Mutating a minibinder against a bacterial methyltransferase domain-containing protein

The surface that the binder covers on this target, a bacterial methyltransferase domain-containing protein, includes a helical stretch rich in aliphatic and aromatic side chains, a serine-rich loop and several strands bearing many polar groups. The binder is a helical miniprotein of 94 residues.

Target sequence: MKVTGEETAKIENTIKTVDLGCGPKKRAGAFGVDHFPYPGVDVVCNLNHFPWPLEGGLFNEVYASHVIEHIKSIPDFMREIYRISQDGAIVKISTPHFTSIDSWKDPTHLWHLSAEWYAPFCEPDKYLASQLSGFEVIDSEVKFSSSLRNIIPKAICYFWGQKKWEKHYAFRYPAKNIYTTLRVVKRVGQ

Starting binder sequence: GLSSFSKEIEEEEKEDVEEWKKSPDYTEEDLQLFINFNDAAAAHDAAVANGADNVAEAKRAFLDAFEAFMDAFGEDYEAFFIEVGGEEGEAMLQ

All structures and binding effects here are computed predictions, and none is an experimental measurement. Each step makes one mutation in the baseline, meaning the best design so far, and is judged against it. The first baseline is the starting binder, which cannot be placed on the target with confidence.

1. How does glutamine in place of Ser3, in the binder's opening loop, change binding? Result: It leaves predicted binding as is. The serine's partners are unknown because the baseline's placement is uncertain, and the glutamine finds no lasting contact with the target. Ser3 stays.

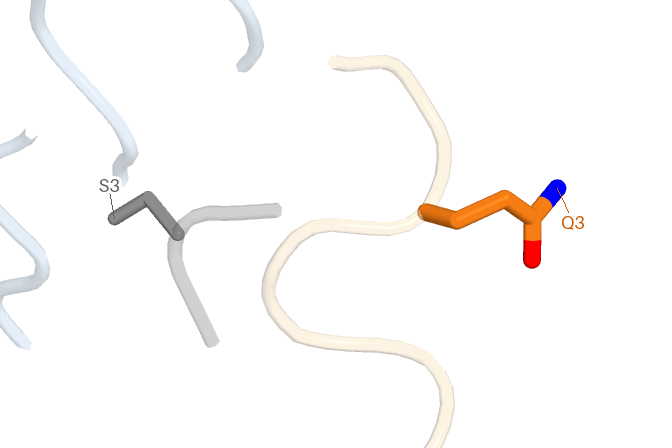
Glutamine in place of Ser3, with the old binder overlaid on the new pose; close-ups show old side chains gray, new ones orange and target residues blue, though none is near enough to draw here. In every panel, a dashed line is a polar contact in that particular model; the description keeps to bonds found in a majority of the models.

2. How is binding affected by tryptophan in place of Phe5, in the binder's first helix? Result: It isn't, really, in the prediction. The larger ring rests against target Lys92, Ile93, Ser94 and Tyr179, and hydrogen-bonds to Thr181 and the backbone of Thr180. These contacts bring no clear advantage over phenylalanine, whose own position is unsettled, so Phe5 stays.

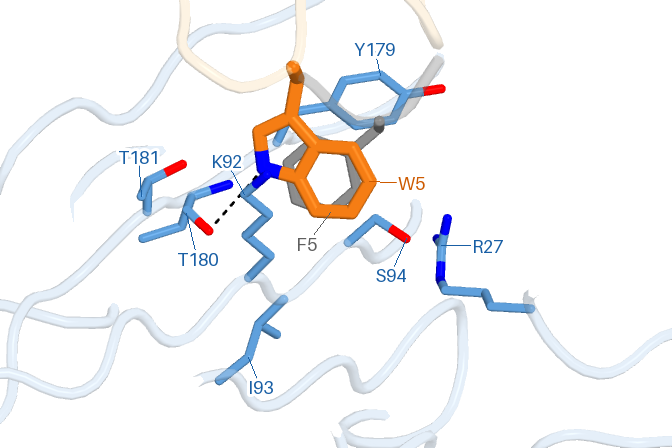
Tryptophan in place of Phe5, with target residues including Lys92, Ser94, Tyr179 and Thr181.

3. How is the thermodynamic favourability of binding affected by isoleucine in place of Val84, in the binder's fourth helix? Result: It is computed to be about the same. The mutation adds one carbon to an already branched, nonpolar side chain. Neither version docks reliably enough to compare contacts, and the baseline stands.

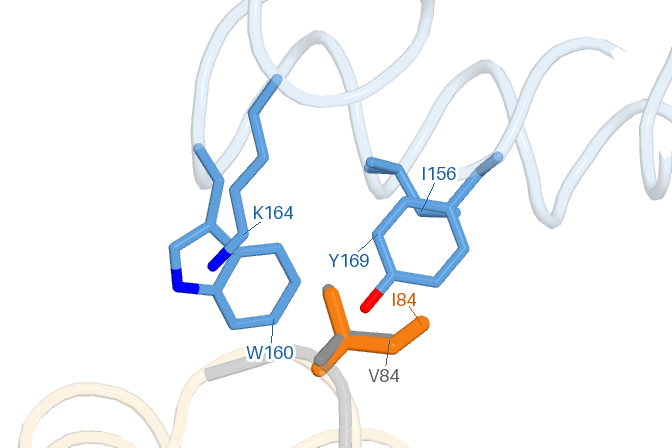
Isoleucine in place of Val84, with target Ile156, Trp160, Lys164 and Tyr169.

4. Consider aspartate in place of Ser3, in the binder's opening loop. Does it raise, lower or preserve binding? Result: It preserves predicted binding. Contacts are uncertain both before and after. Since neither glutamine nor a negative charge makes a clear difference, this position seems tolerant of polar replacements. The serine is retained.

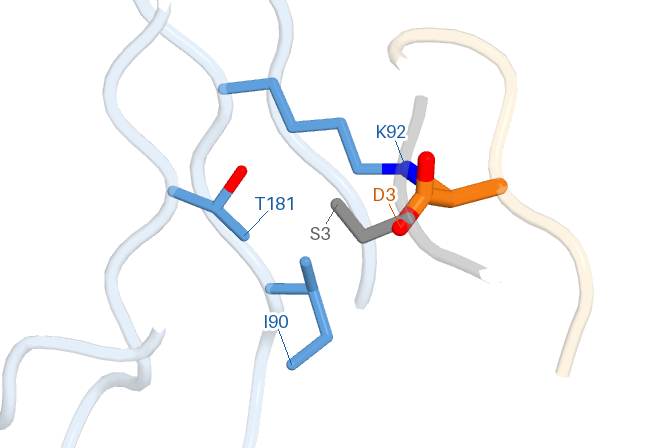
Aspartate in place of Ser3, with target Ile90, Lys92 and Thr181.

5. If you tried aspartate in place of Trp20, in the binder's first helix, what would you anticipate? Result: A decline in predicted binding. Neither design has a dependable placement, so contacts cannot explain it. Trading a large aromatic ring for a short, charged group may remove nonpolar packing or weaken the helix. Trp20 stays.

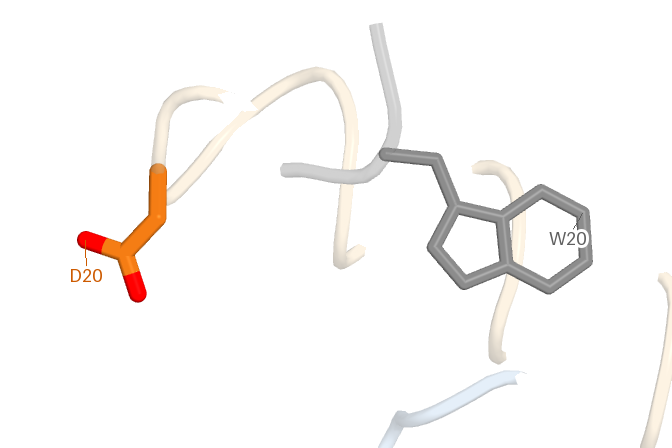
Aspartate in place of Trp20, with the old binder overlaid on the new pose and no target residue near enough to draw.

6. Is the variant with threonine in place of Glu8, in the binder's first helix, stronger or weaker than the baseline? Result: Neither; it is predicted to bind equivalently. The glutamate's partners are uncertain at this stage, and the shorter, uncharged threonine makes no consistent contact with the target. The mutation is set aside.

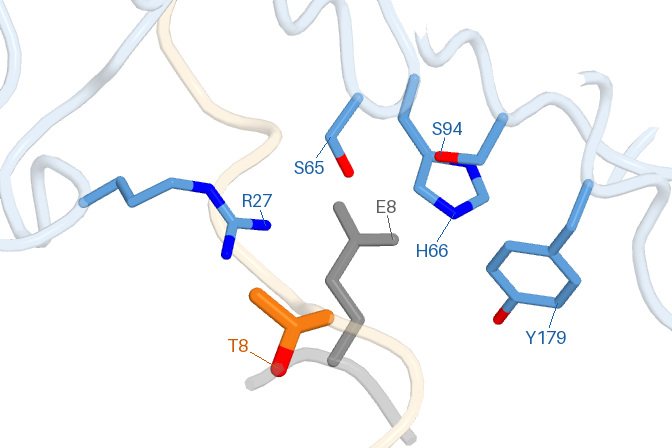
Threonine in place of Glu8, with target Arg27, Ser65, His66, Ser94 and Tyr179.

7. Briefly, what does valine in place of Ala41, in the binder's second helix, do to binding? Result: It leaves modelled binding much as it is. The valine leans on target Tyr158, while the alanine cannot yet be located reliably. A nonpolar group suits an aromatic neighbour, but this contact yields no evident gain. Ala41 remains.

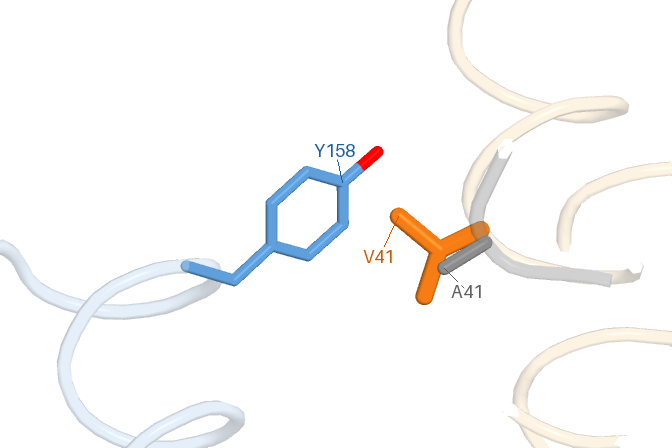
Valine in place of Ala41, with target Tyr158.

8. How is binding affected by tryptophan in place of Glu75, in the loop after the binder's third helix? Result: Positively, according to the prediction. Where the baseline has no settled placement, this variant docks with its tryptophan against target Ile152. A broad nonpolar ring plausibly helps this version of the binder settle on the target's helical stretch. The variant becomes the baseline.

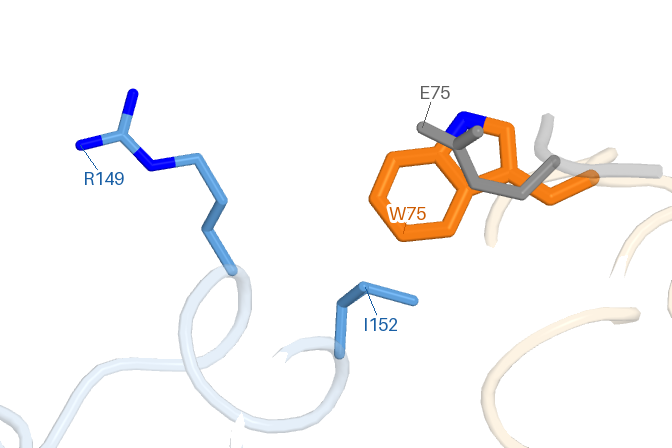
Tryptophan in place of Glu75, with target Arg149 and Ile152.

9. What happens to the favourability of binding with leucine in place of Phe73, in the binder's third helix? Result: It is essentially unaffected in the model. The phenylalanine lies against target Leu148, whereas the leucine only grazes Leu148 and Ile152. The looser contact has no clear cost, suggesting that the ring is dispensable in this baseline. Phe73 is kept.

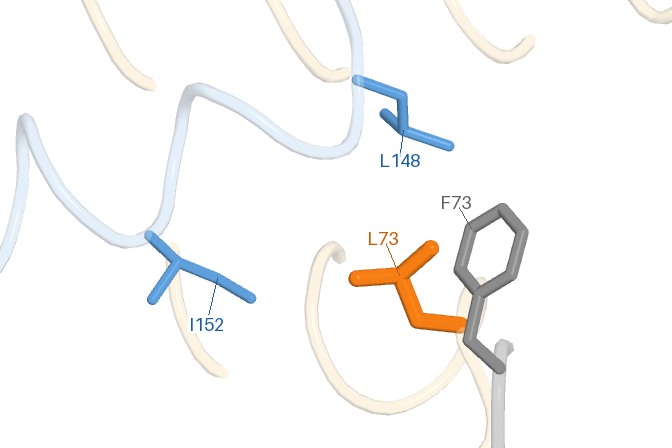
Leucine in place of Phe73, with target Leu148 and Ile152.

10. Consider valine in place of Phe69, in the binder's third helix. Does it raise, lower or preserve binding? Result: It raises predicted binding greatly. The phenylalanine touches target Leu148, Ile151 and Ile152, and the valine keeps the first two. Elsewhere, binder Leu33 now meets target Leu148, binder Phe73 reaches target Arg149, and binder Asp45 hydrogen-bonds to target Tyr158, although binder Ala41 loses touch with that tyrosine. The smaller side chain may let the surrounding helices seat better. Val69 is carried forward.

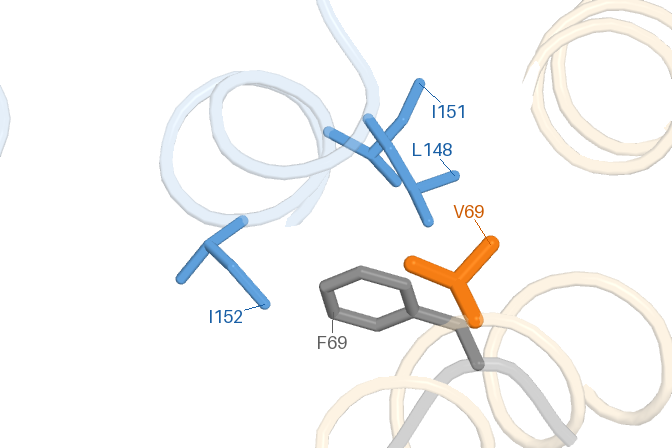
Valine in place of Phe69, with target Leu148, Ile151 and Ile152.

11. What would you anticipate from glutamine in place of Phe80, in the binder's fourth helix? Result: A steep decline in predicted binding. The phenylalanine nestles among target Ile152, Ile156 and Trp160, while the glutamine holds no stable contact. Binder Phe37 also parts from target Lys154, and binder Met92 from target Trp160. A polar amide probably cannot replace the ring on this greasy patch, and the loss appears to loosen other parts of the interface. Phe80 stays.

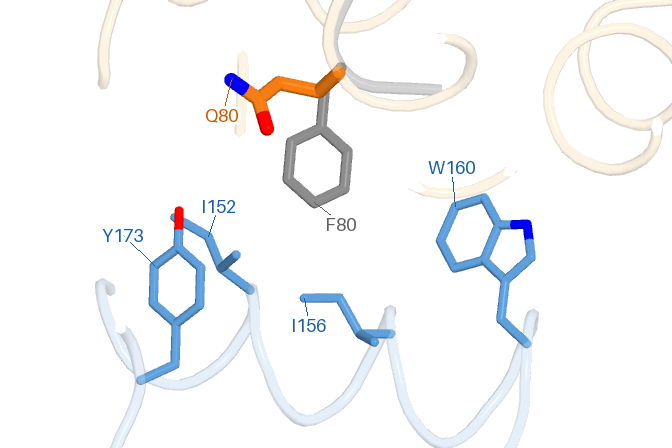
Glutamine in place of Phe80, with target Ile152, Ile156, Trp160 and Tyr173.

12. Does asparagine in place of Asp16, in the binder's first helix, make a stronger binder than the baseline or a weaker one? Result: Neither; the two are expected to bind about equally. The aspartate sits against target Ser145 and Ser146 and forms a salt bridge with target Lys176. The asparagine keeps the Ser146 contact and hydrogen-bonds to the lysine, which may compensate for the lost charge pairing. Asp16 remains.

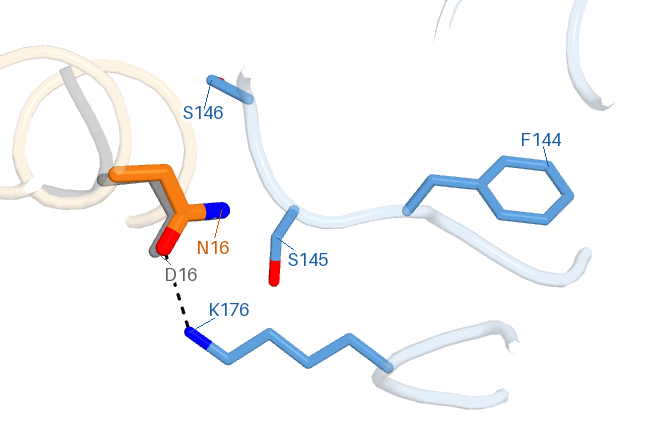
Asparagine in place of Asp16, with target Phe144, Ser145, Ser146 and Lys176.

13. In short, how does valine in place of Phe62, in the binder's third helix, change binding? Result: It boosts predicted binding. Both side chains contact target Tyr158 and Phe159. With valine, however, binder Ala41 gains packing and a backbone hydrogen bond with that tyrosine, and binder Phe66 reaches target Phe159. Less bulk here seems to give the target's two rings room to meet other binder residues. Val62 joins the baseline.

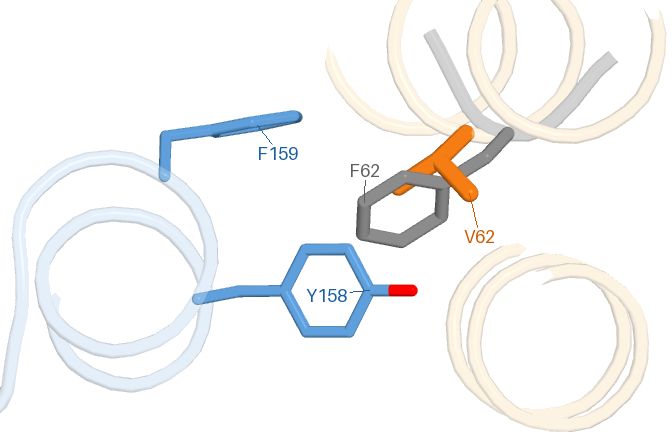
Valine in place of Phe62, with target Tyr158 and Phe159.

14. How is binding affected by glutamate in place of Trp75, which restores the binder's original loop residue? Result: Hardly at all, in the prediction. The tryptophan's contact with target Ile152 disappears, and the glutamate has no steady partner. Meanwhile, binder Met70 picks up target Ile152, and binder Glu83 forms a salt bridge with target Arg172. The tryptophan that helps in step 8 thus appears dispensable once both valines are present, perhaps because other contacts compensate. With no gain from reverting, the baseline keeps Trp75.

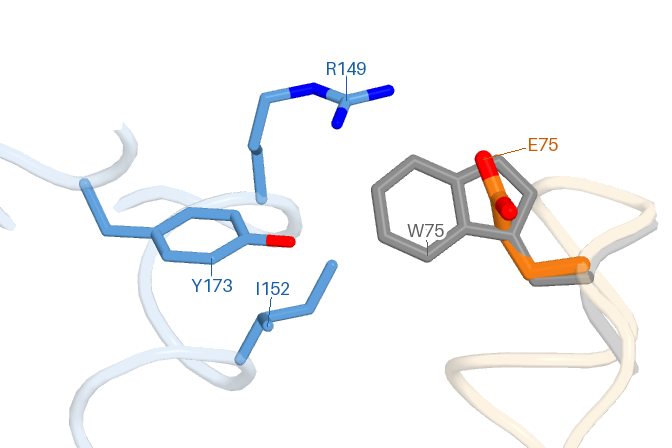
Glutamate in place of Trp75, with target Arg149, Ile152 and Tyr173.

15. How does the thermodynamic favourability of binding respond to valine in place of Glu12, in the binder's first helix? Result: It is computed to be nearly unchanged. The glutamate touches target Lys176, forms a salt bridge with it and hydrogen-bonds to target Asn177 and Tyr179. The valine retains only the packing against the lysine. Those polar bonds may barely repay the cost of displacing water. Glu12 stays.

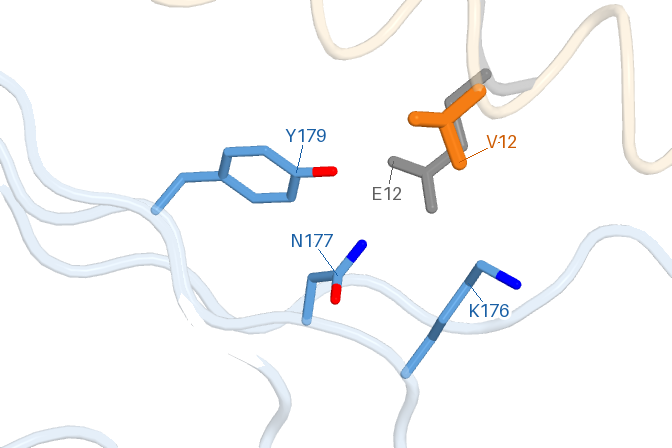
Valine in place of Glu12, with target Lys176, Asn177 and Tyr179.

16. Consider methionine in place of Phe81, in the binder's fourth helix. Does it raise, lower or preserve binding? Result: It preserves modelled binding. The phenylalanine meets target Phe159 and Trp160, and the methionine only Trp160. Binder Glu88 gains a contact with that tryptophan as binder Phe80 loses one, and binder Phe66 leaves target Ile151. A flexible nonpolar chain appears to be an adequate substitute, but Phe81 is retained.

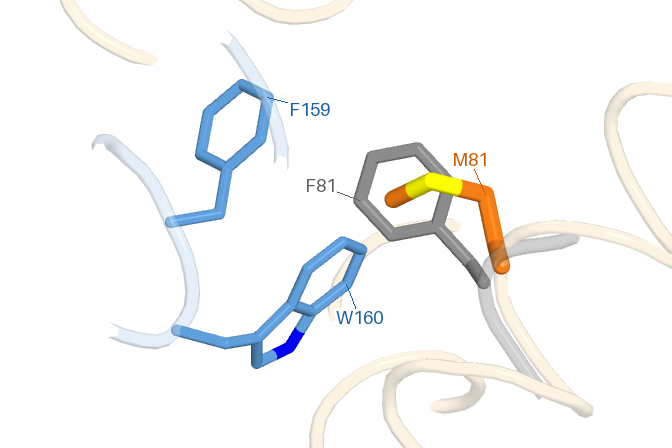
Methionine in place of Phe81, with target Phe159 and Trp160.

The best design overall is the baseline from step 13, with valine in place of Phe62, valine in place of Phe69 and tryptophan in place of Glu75. It is predicted to bind far better than the start, and its interface is modelled with confidence.

Final binder sequence: GLSSFSKEIEEEEKEDVEEWKKSPDYTEEDLQLFINFNDAAAAHDAAVANGADNVAEAKRAVLDAFEAVMDAFGWDYEAFFIEVGGEEGEAMLQ

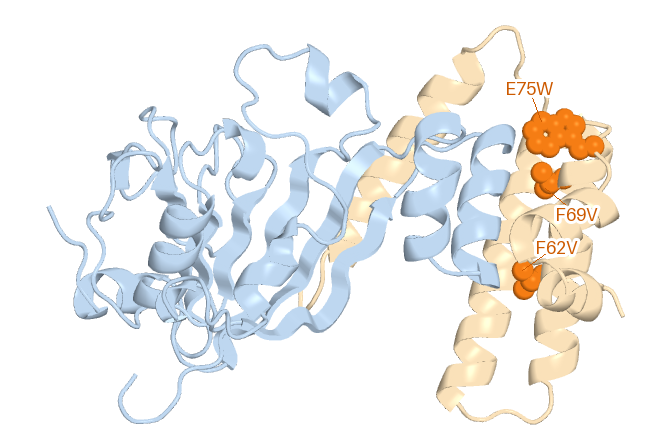
The whole final complex, with the target pale blue, the binder pale orange and the side chains that differ from the start as orange spheres.

What does this target want from a binder? The predictions favor well-fitted nonpolar cover for its helical stretch, from target Leu148 to Trp160. At binder position 80, facing target Ile152, Ile156 and Trp160, they strongly prefer phenylalanine to glutamine. At binder positions 69 and 62 they prefer compact valine to phenylalanine, especially at 69. Binder Trp20, Phe34, Phe37 and Phe66 extend the nonpolar face in the final model. Leucine at binder position 73 and methionine at 81 are tolerated, and tryptophan at 75 helps only before the valines are present.

Along the target's strands and loops, binder Glu8, Glu12 and Asp16 form salt bridges in the final model, yet each accepts an uncharged replacement in the baseline where it is tested. The predictions therefore favor attending first to the nonpolar fit: avoid bulky rings at binder positions 62 and 69, and avoid polar replacements such as glutamine for Phe80 or aspartate for Trp20.